# Substitutions in a minibinder against Gilliamella regulator of ribonuclease activity B

The binder covers a largely acidic surface on regulator of ribonuclease activity B from Gilliamella. The site spans several strands, a neighbouring helix and nearby loops, with aromatic side chains among the carboxylates. The 66-residue starting design meets it mainly through an extended N-terminal segment and an arginine-rich first helix.

Target sequence: MKDQIILAQQDTNAIIEELLEDGSDPHALYIIEHHVSSQNFDKLEKVAVEAYKLGYEATDPDEDVDDAGNVVIAFDIVTESPLKAELINAQIAEIINLTAQFGVNYDGWGTYFEDGSDDDFDDNELMETLH

Starting binder: LPYYPPPGMPPWRAARRLRRLAEEMLREVRDREIRRMLREAERIEDKEEFIRRMEEVFREYLRRRR

Modelled complex:
């Protein structure tokens, strides 16, 4: 069992608890972003192709500088998921195995607060006003 | 919307995401106190301190929405 996978999965329950404690919707679909980076663009491109085959989306790559001052290229592997630890942990394991296969860094993951009150995309406010 | 990374994410990576999110929030959020907090956070150069300050901003943001 890879120690990296265990370490990356250890925080999932705490993050879910924090989201729910803050009032996030337990029944929403959450955008889960898995962060990857490498100094080698070709390796990152291969990771993106394989992530796509697995059903994920990938963001456009961009350059940055890591904490040691190295220029790196980074992007996110993205999916929508119910807020369930077993599902997020399965994604973590899948993406860590993929990045290890190509020698790409797994930098972690994150998600966003989801407000259940924004499930209406039609803005009916003031569309019809009677005086 | 507030962002939730696990602890242990490299500071450069977490800060990268949070700085972009702060810029987006400054374009859309009108609450004067939240905008003040965001501007103060953006001036923080230390990545770990910036990350902690953004957590405080997110807590206040959510509190004021309720």

All structures and binding changes here are computed predictions, not experimental observations. Each step makes substitutions in the template, meaning the best binder so far.

Step 1. R17F vs. the template: predicted binding is weaker. In the binder's first helix, R17 forms a salt bridge with target E33 and a hydrogen bond with target Y112. Phenylalanine can supply neither, which probably explains the loss, although its own placement is uncertain. R17 stays.

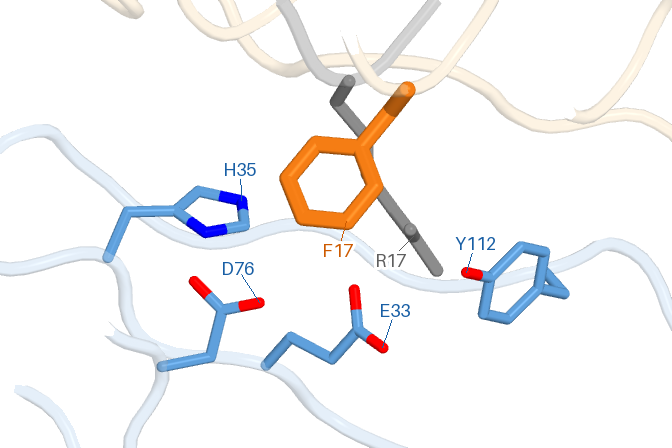
R17F, with the old side chain in gray, the new one in orange and target E33, H35, D76 and Y112 in blue. Here and below, any dashes link polar atoms that lie close in one sampled model; some don't hold up in repeat predictions, and the text doesn't count them.

Step 2. If P6S were made, binding would be expected to improve. The binder's loop proline rests against target D11 and W109. Serine gives up the D11 contact but hydrogen-bonds to the W109 backbone through both main chain and side chain. Proline lacks an amide hydrogen and a hydroxyl, so better pairing with this target strand is a plausible cause. P6S enters the template.

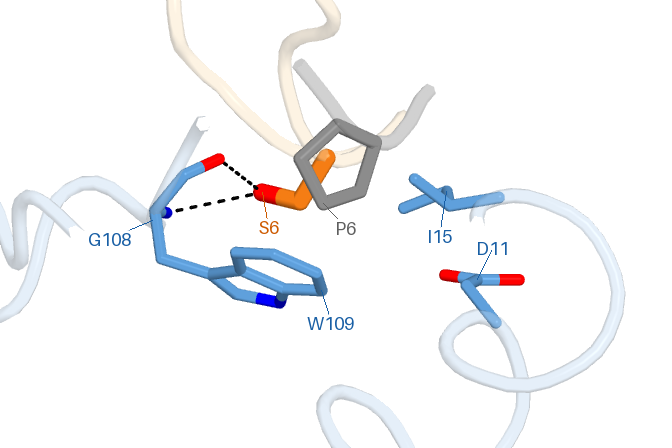
P6S beside target D11, I15, G108 and W109.

Step 3. Introduced into the template, P5Y produces a predicted gain in binding. Both residues at this strand position only graze target I15, W109 and G110, so direct contacts do not explain it. The effect may be indirect: binder Y3 and R13 gain hydrogen bonds to target E33 and H35, respectively, and binder M9 regains contact with target G108, though S6 stops packing against target W109. P5Y is kept.

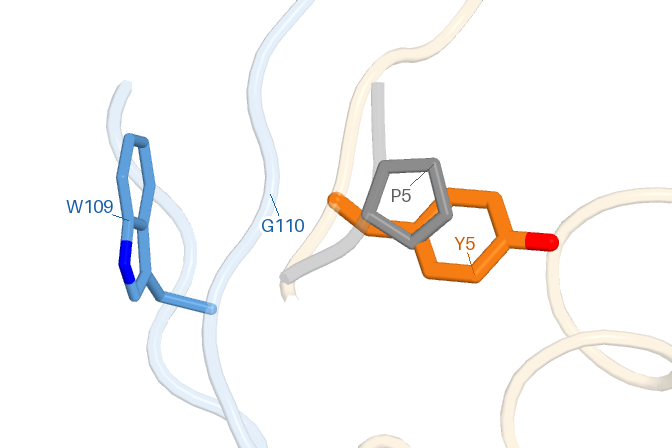
P5Y beside target W109 and G110.

Step 4. L62Y/R66G vs. the template: modelled binding is far weaker. In the binder's third helix, L62 lies against target D22 and F113, whereas tyrosine retains only F113. Glycine at the C-terminus removes R66's hydrogen bond to the target D22 backbone. Losing hold of D22 may be the cost, but the substitutions cannot be judged separately. Neither is kept.

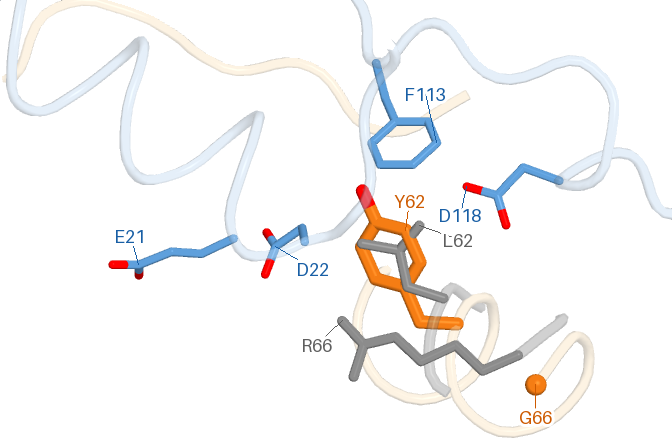
L62Y/R66G with target E21, D22, F113 and D118.

Step 5. If E23S were made, predicted binding would be essentially untouched. Neither glutamate nor serine at this first-helix position makes a lasting contact with the target, which fits the neutral result. The template is unchanged.

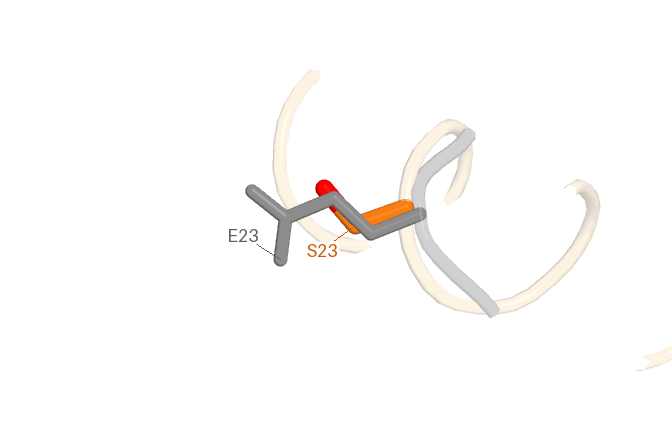
E23S, with no target residue near enough to draw.

Step 6. Introduced into the template, Y4H produces a computed loss in binding. Y4, on the binder's strand, sits against target E18, L19, D22 and F113. Histidine preserves the hydrogen bonds to target D22 and the T111 backbone but loses the packing against D22 and F113. The larger ring appears to matter beyond its hydrogen bonding, and Y4 stays.

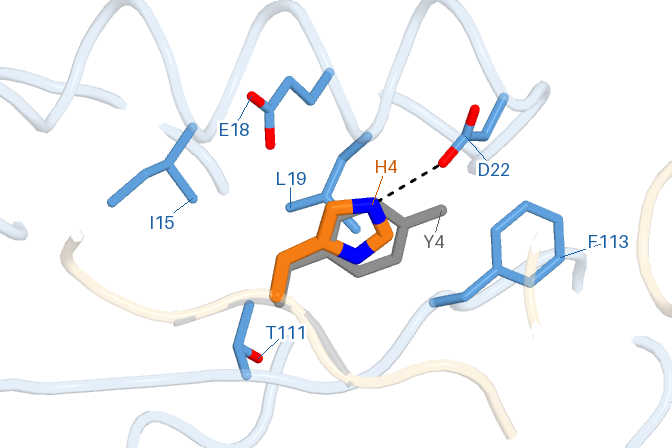
Y4H among target I15, E18, L19, D22, T111 and F113.

Step 7. L21V/E23S vs. the template: predicted binding is stronger. In the first helix, V21 touches target Y112 as leucine did, while S23 remains off the interface. Binder E24 gains a hydrogen bond to target Y112, and binder L1 and S6 pick up contacts with target F113 and G108, respectively. Since E23S alone is neutral, L21V is the likelier cause, perhaps because a smaller side chain lets the helix settle against the target. Both are carried forward.

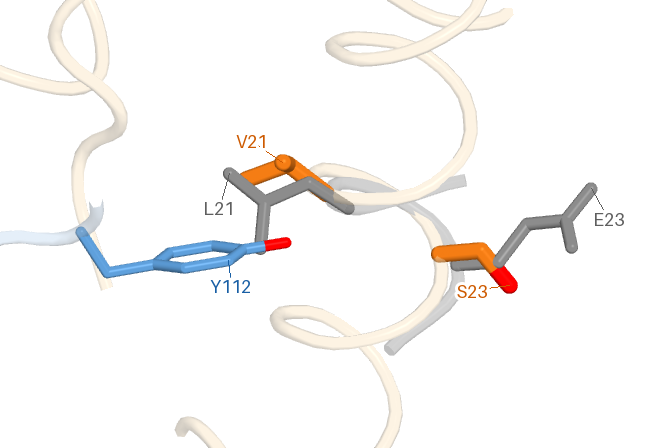
L21V/E23S with target Y112.

Step 8. If Y4I were made, binding would be expected to suffer. Isoleucine keeps the backbone pairing with target T111 and touches target I15 and L19, but loses E18, F113 and D22, including the hydrogen bond. Together with Y4H, this suggests that the site needs both tyrosine's reach and its polar tip. Y4 is retained.

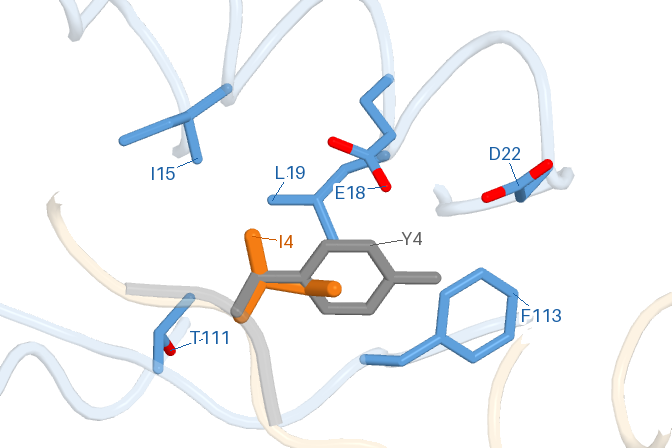
Y4I among target I15, E18, L19, D22, T111 and F113.

Step 9. Introduced into the template, L1P produces a gain in modelled binding. The binder's first residue shifts its contact from target F113 to Y112. Proline rings often sit well against aromatic side chains, and a stiffer terminus may also help. L1P joins the template.

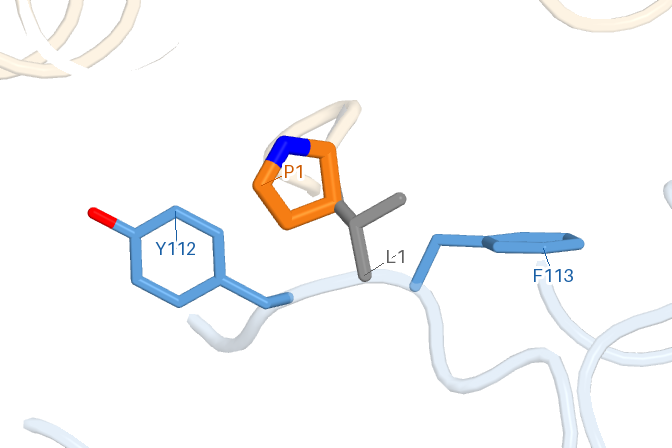
L1P beside target Y112 and F113.

Step 10. P11L/V21F vs. the template: computed binding is much weaker. At the start of the first helix, L11 trades proline's packing against target D67 for a backbone hydrogen bond. F21 still touches target Y112, but binder P1 moves from that ring to F113, and binder R17 loses a salt bridge it has acquired with target D76. Crowding at position 21 would fit step 7, though losing the proline could also contribute. Both are dropped.

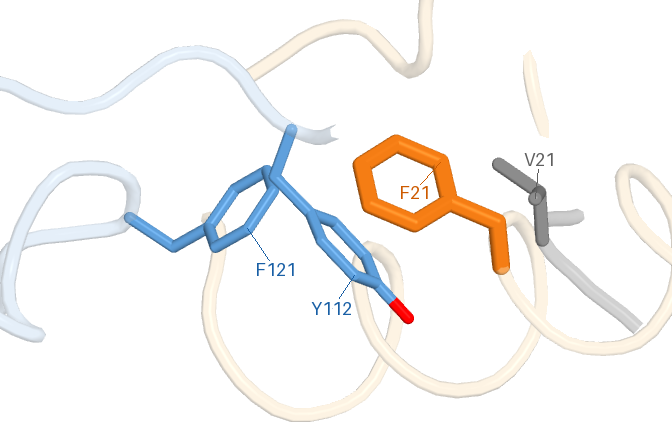
V21F beside target Y112 and F121.

Step 11. If E24Q were made, binding would be expected to stay about the same. Glutamine in the first helix loses glutamate's hydrogen bond to target Y112, and binder V21 also loses contact with that ring. Neither interaction seems essential in this setting. The template keeps E24.

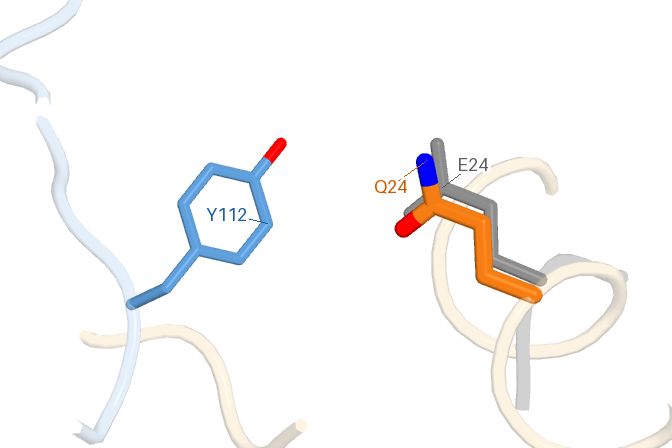
E24Q beside target Y112.

Step 12. Introduced into the template, M9P produces a predicted loss in binding. The binder's loop methionine lies across target H35, G108 and W109, while proline merely brushes target D107. Binder R13 loses its hydrogen bond to target H35, and R17 its packing there. A long, flexible side chain probably fills this patch and supports the nearby arginines. M9 stays.

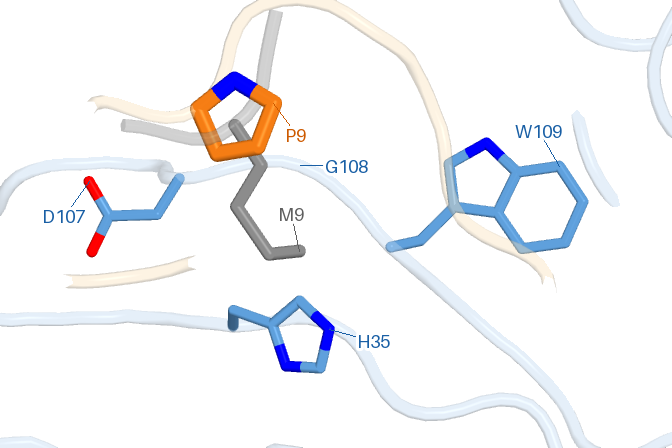
M9P with target H35, D107, G108 and W109.

Step 13. L62R vs. the template: modelled binding is weaker. Arginine in the third helix adds a salt bridge to target D22 but gives up leucine's contact with target F113. Even on an acidic target, the added charge apparently does not repay the lost nonpolar packing. L62 remains.

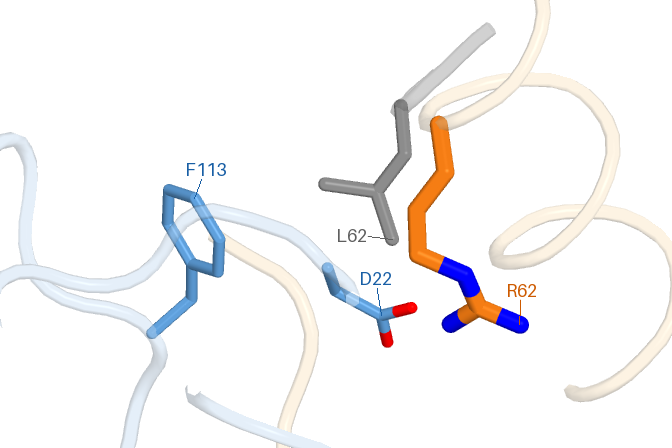
L62R beside target D22 and F113.

Step 14. If P7A/M9K were made, predicted binding would be severely compromised. In the binder's loop, A7 keeps proline's contact with target D11 and adds target I15 and a backbone hydrogen bond to W109. K9 hydrogen-bonds to target H35 but abandons G108 and W109. Binder Y5 gains contacts on the target helix, while binder P1, P2 and Y3 lose interactions with target Y112, F113 and E33, respectively. Lost methionine packing would fit step 12, but neither substitution is isolated. Both are discarded.

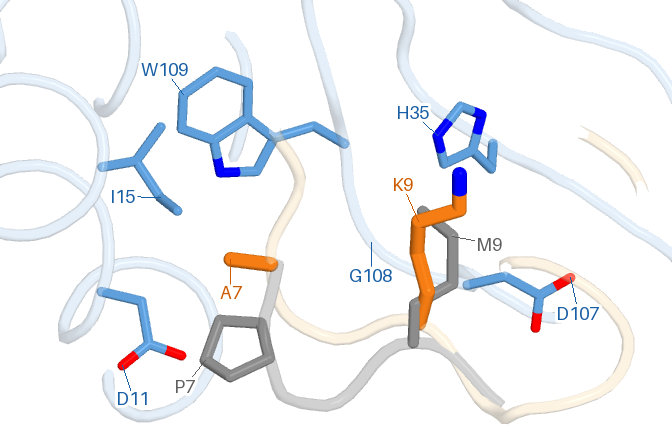
P7A/M9K with target D11, I15, H35, D107, G108 and W109.

Step 15. Introduced into the template, P1I/R17K produces a loss in computed binding. I1 keeps the terminal contact with target Y112 and adds F113. K17 holds target E33 and H35 and gains Y112, but lacks arginine's salt bridge to target D76. Lysine may be less able to span the carboxylates, though removing the favorable P1 could matter as well. Neither is kept.

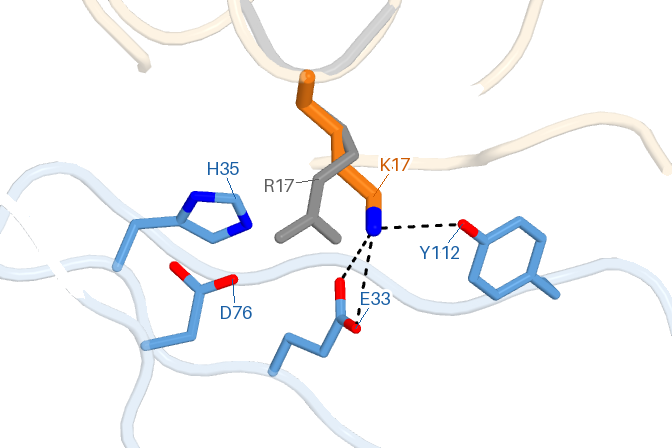
R17K with target E33, H35, D76 and Y112.

Step 16. S6F/L62K vs. the template: predicted binding is far weaker. In the loop, F6 adds packing against target A8, D11 and W109 and keeps the main-chain pairing, but loses serine's side-chain hydrogen bond. K62, like arginine before it, exchanges target F113 for a salt bridge to D22. Binder Y4 also loses packing against target D22, and binder R17 its bridge to target D76. Either substitution could be responsible, and both are rejected.

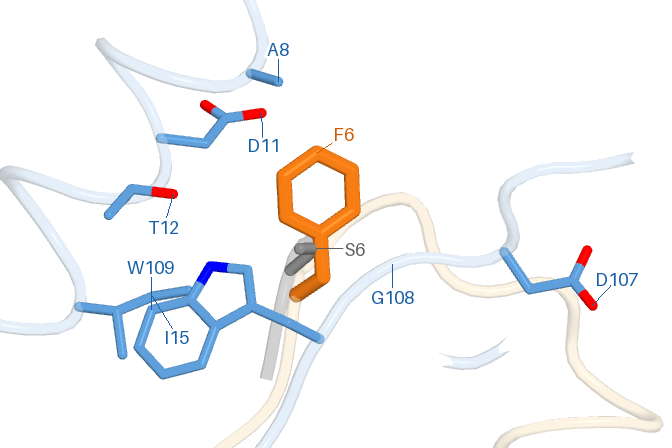
S6F with target A8, D11, T12, I15, D107, G108 and W109.

The best design is the template from step 9, carrying L1P/P5Y/P6S/L21V/E23S. Its interface is modelled with confidence, and its predicted binding is far stronger than that of the starting design.

Final binder: PPYYYSPGMPPWRAARRLRRVASEMLREVRDREIRRMLREAERIEDKEEFIRRMEEVFREYLRRRR

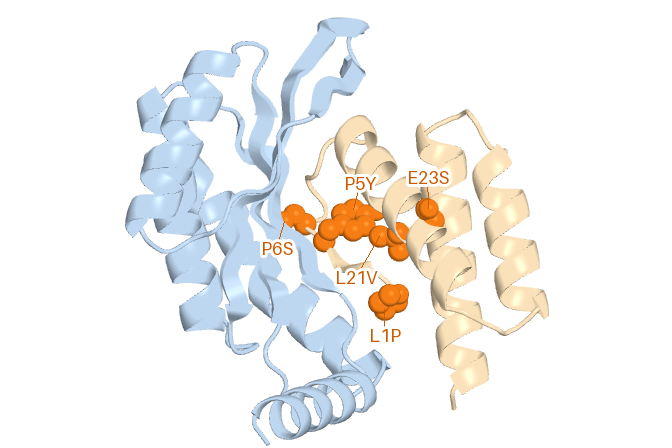
The final complex, with the target in pale blue, the binder in pale orange and the side chains changed from the start as orange spheres.

Against this target, the predictions favor an extended binder segment whose positions 2, 4 and 6 pair with the backbone of target F113, T111 and W109. Along that segment they prefer proline at 1, tyrosine at 4 and 5, a small hydrogen-bond donor such as serine at 6, and methionine's long nonpolar chain at 9.

In the first helix, they favor arginine at 17 to bridge target E33 and D76, and probably a compact valine at 21 beside target Y112. Binder W12 packs broadly, and R13 and R16 pair with target aspartates, although these positions are untested. In the third helix, leucine at 62 is preferred, touching both target D22 and F113.

The predictions argue against smaller residues at 4, proline at 9, phenylalanine at 17 and, less certainly, bulk at 6 or 21. They also discourage adding positive charge at the expense of nonpolar packing, as at 62 and possibly 9.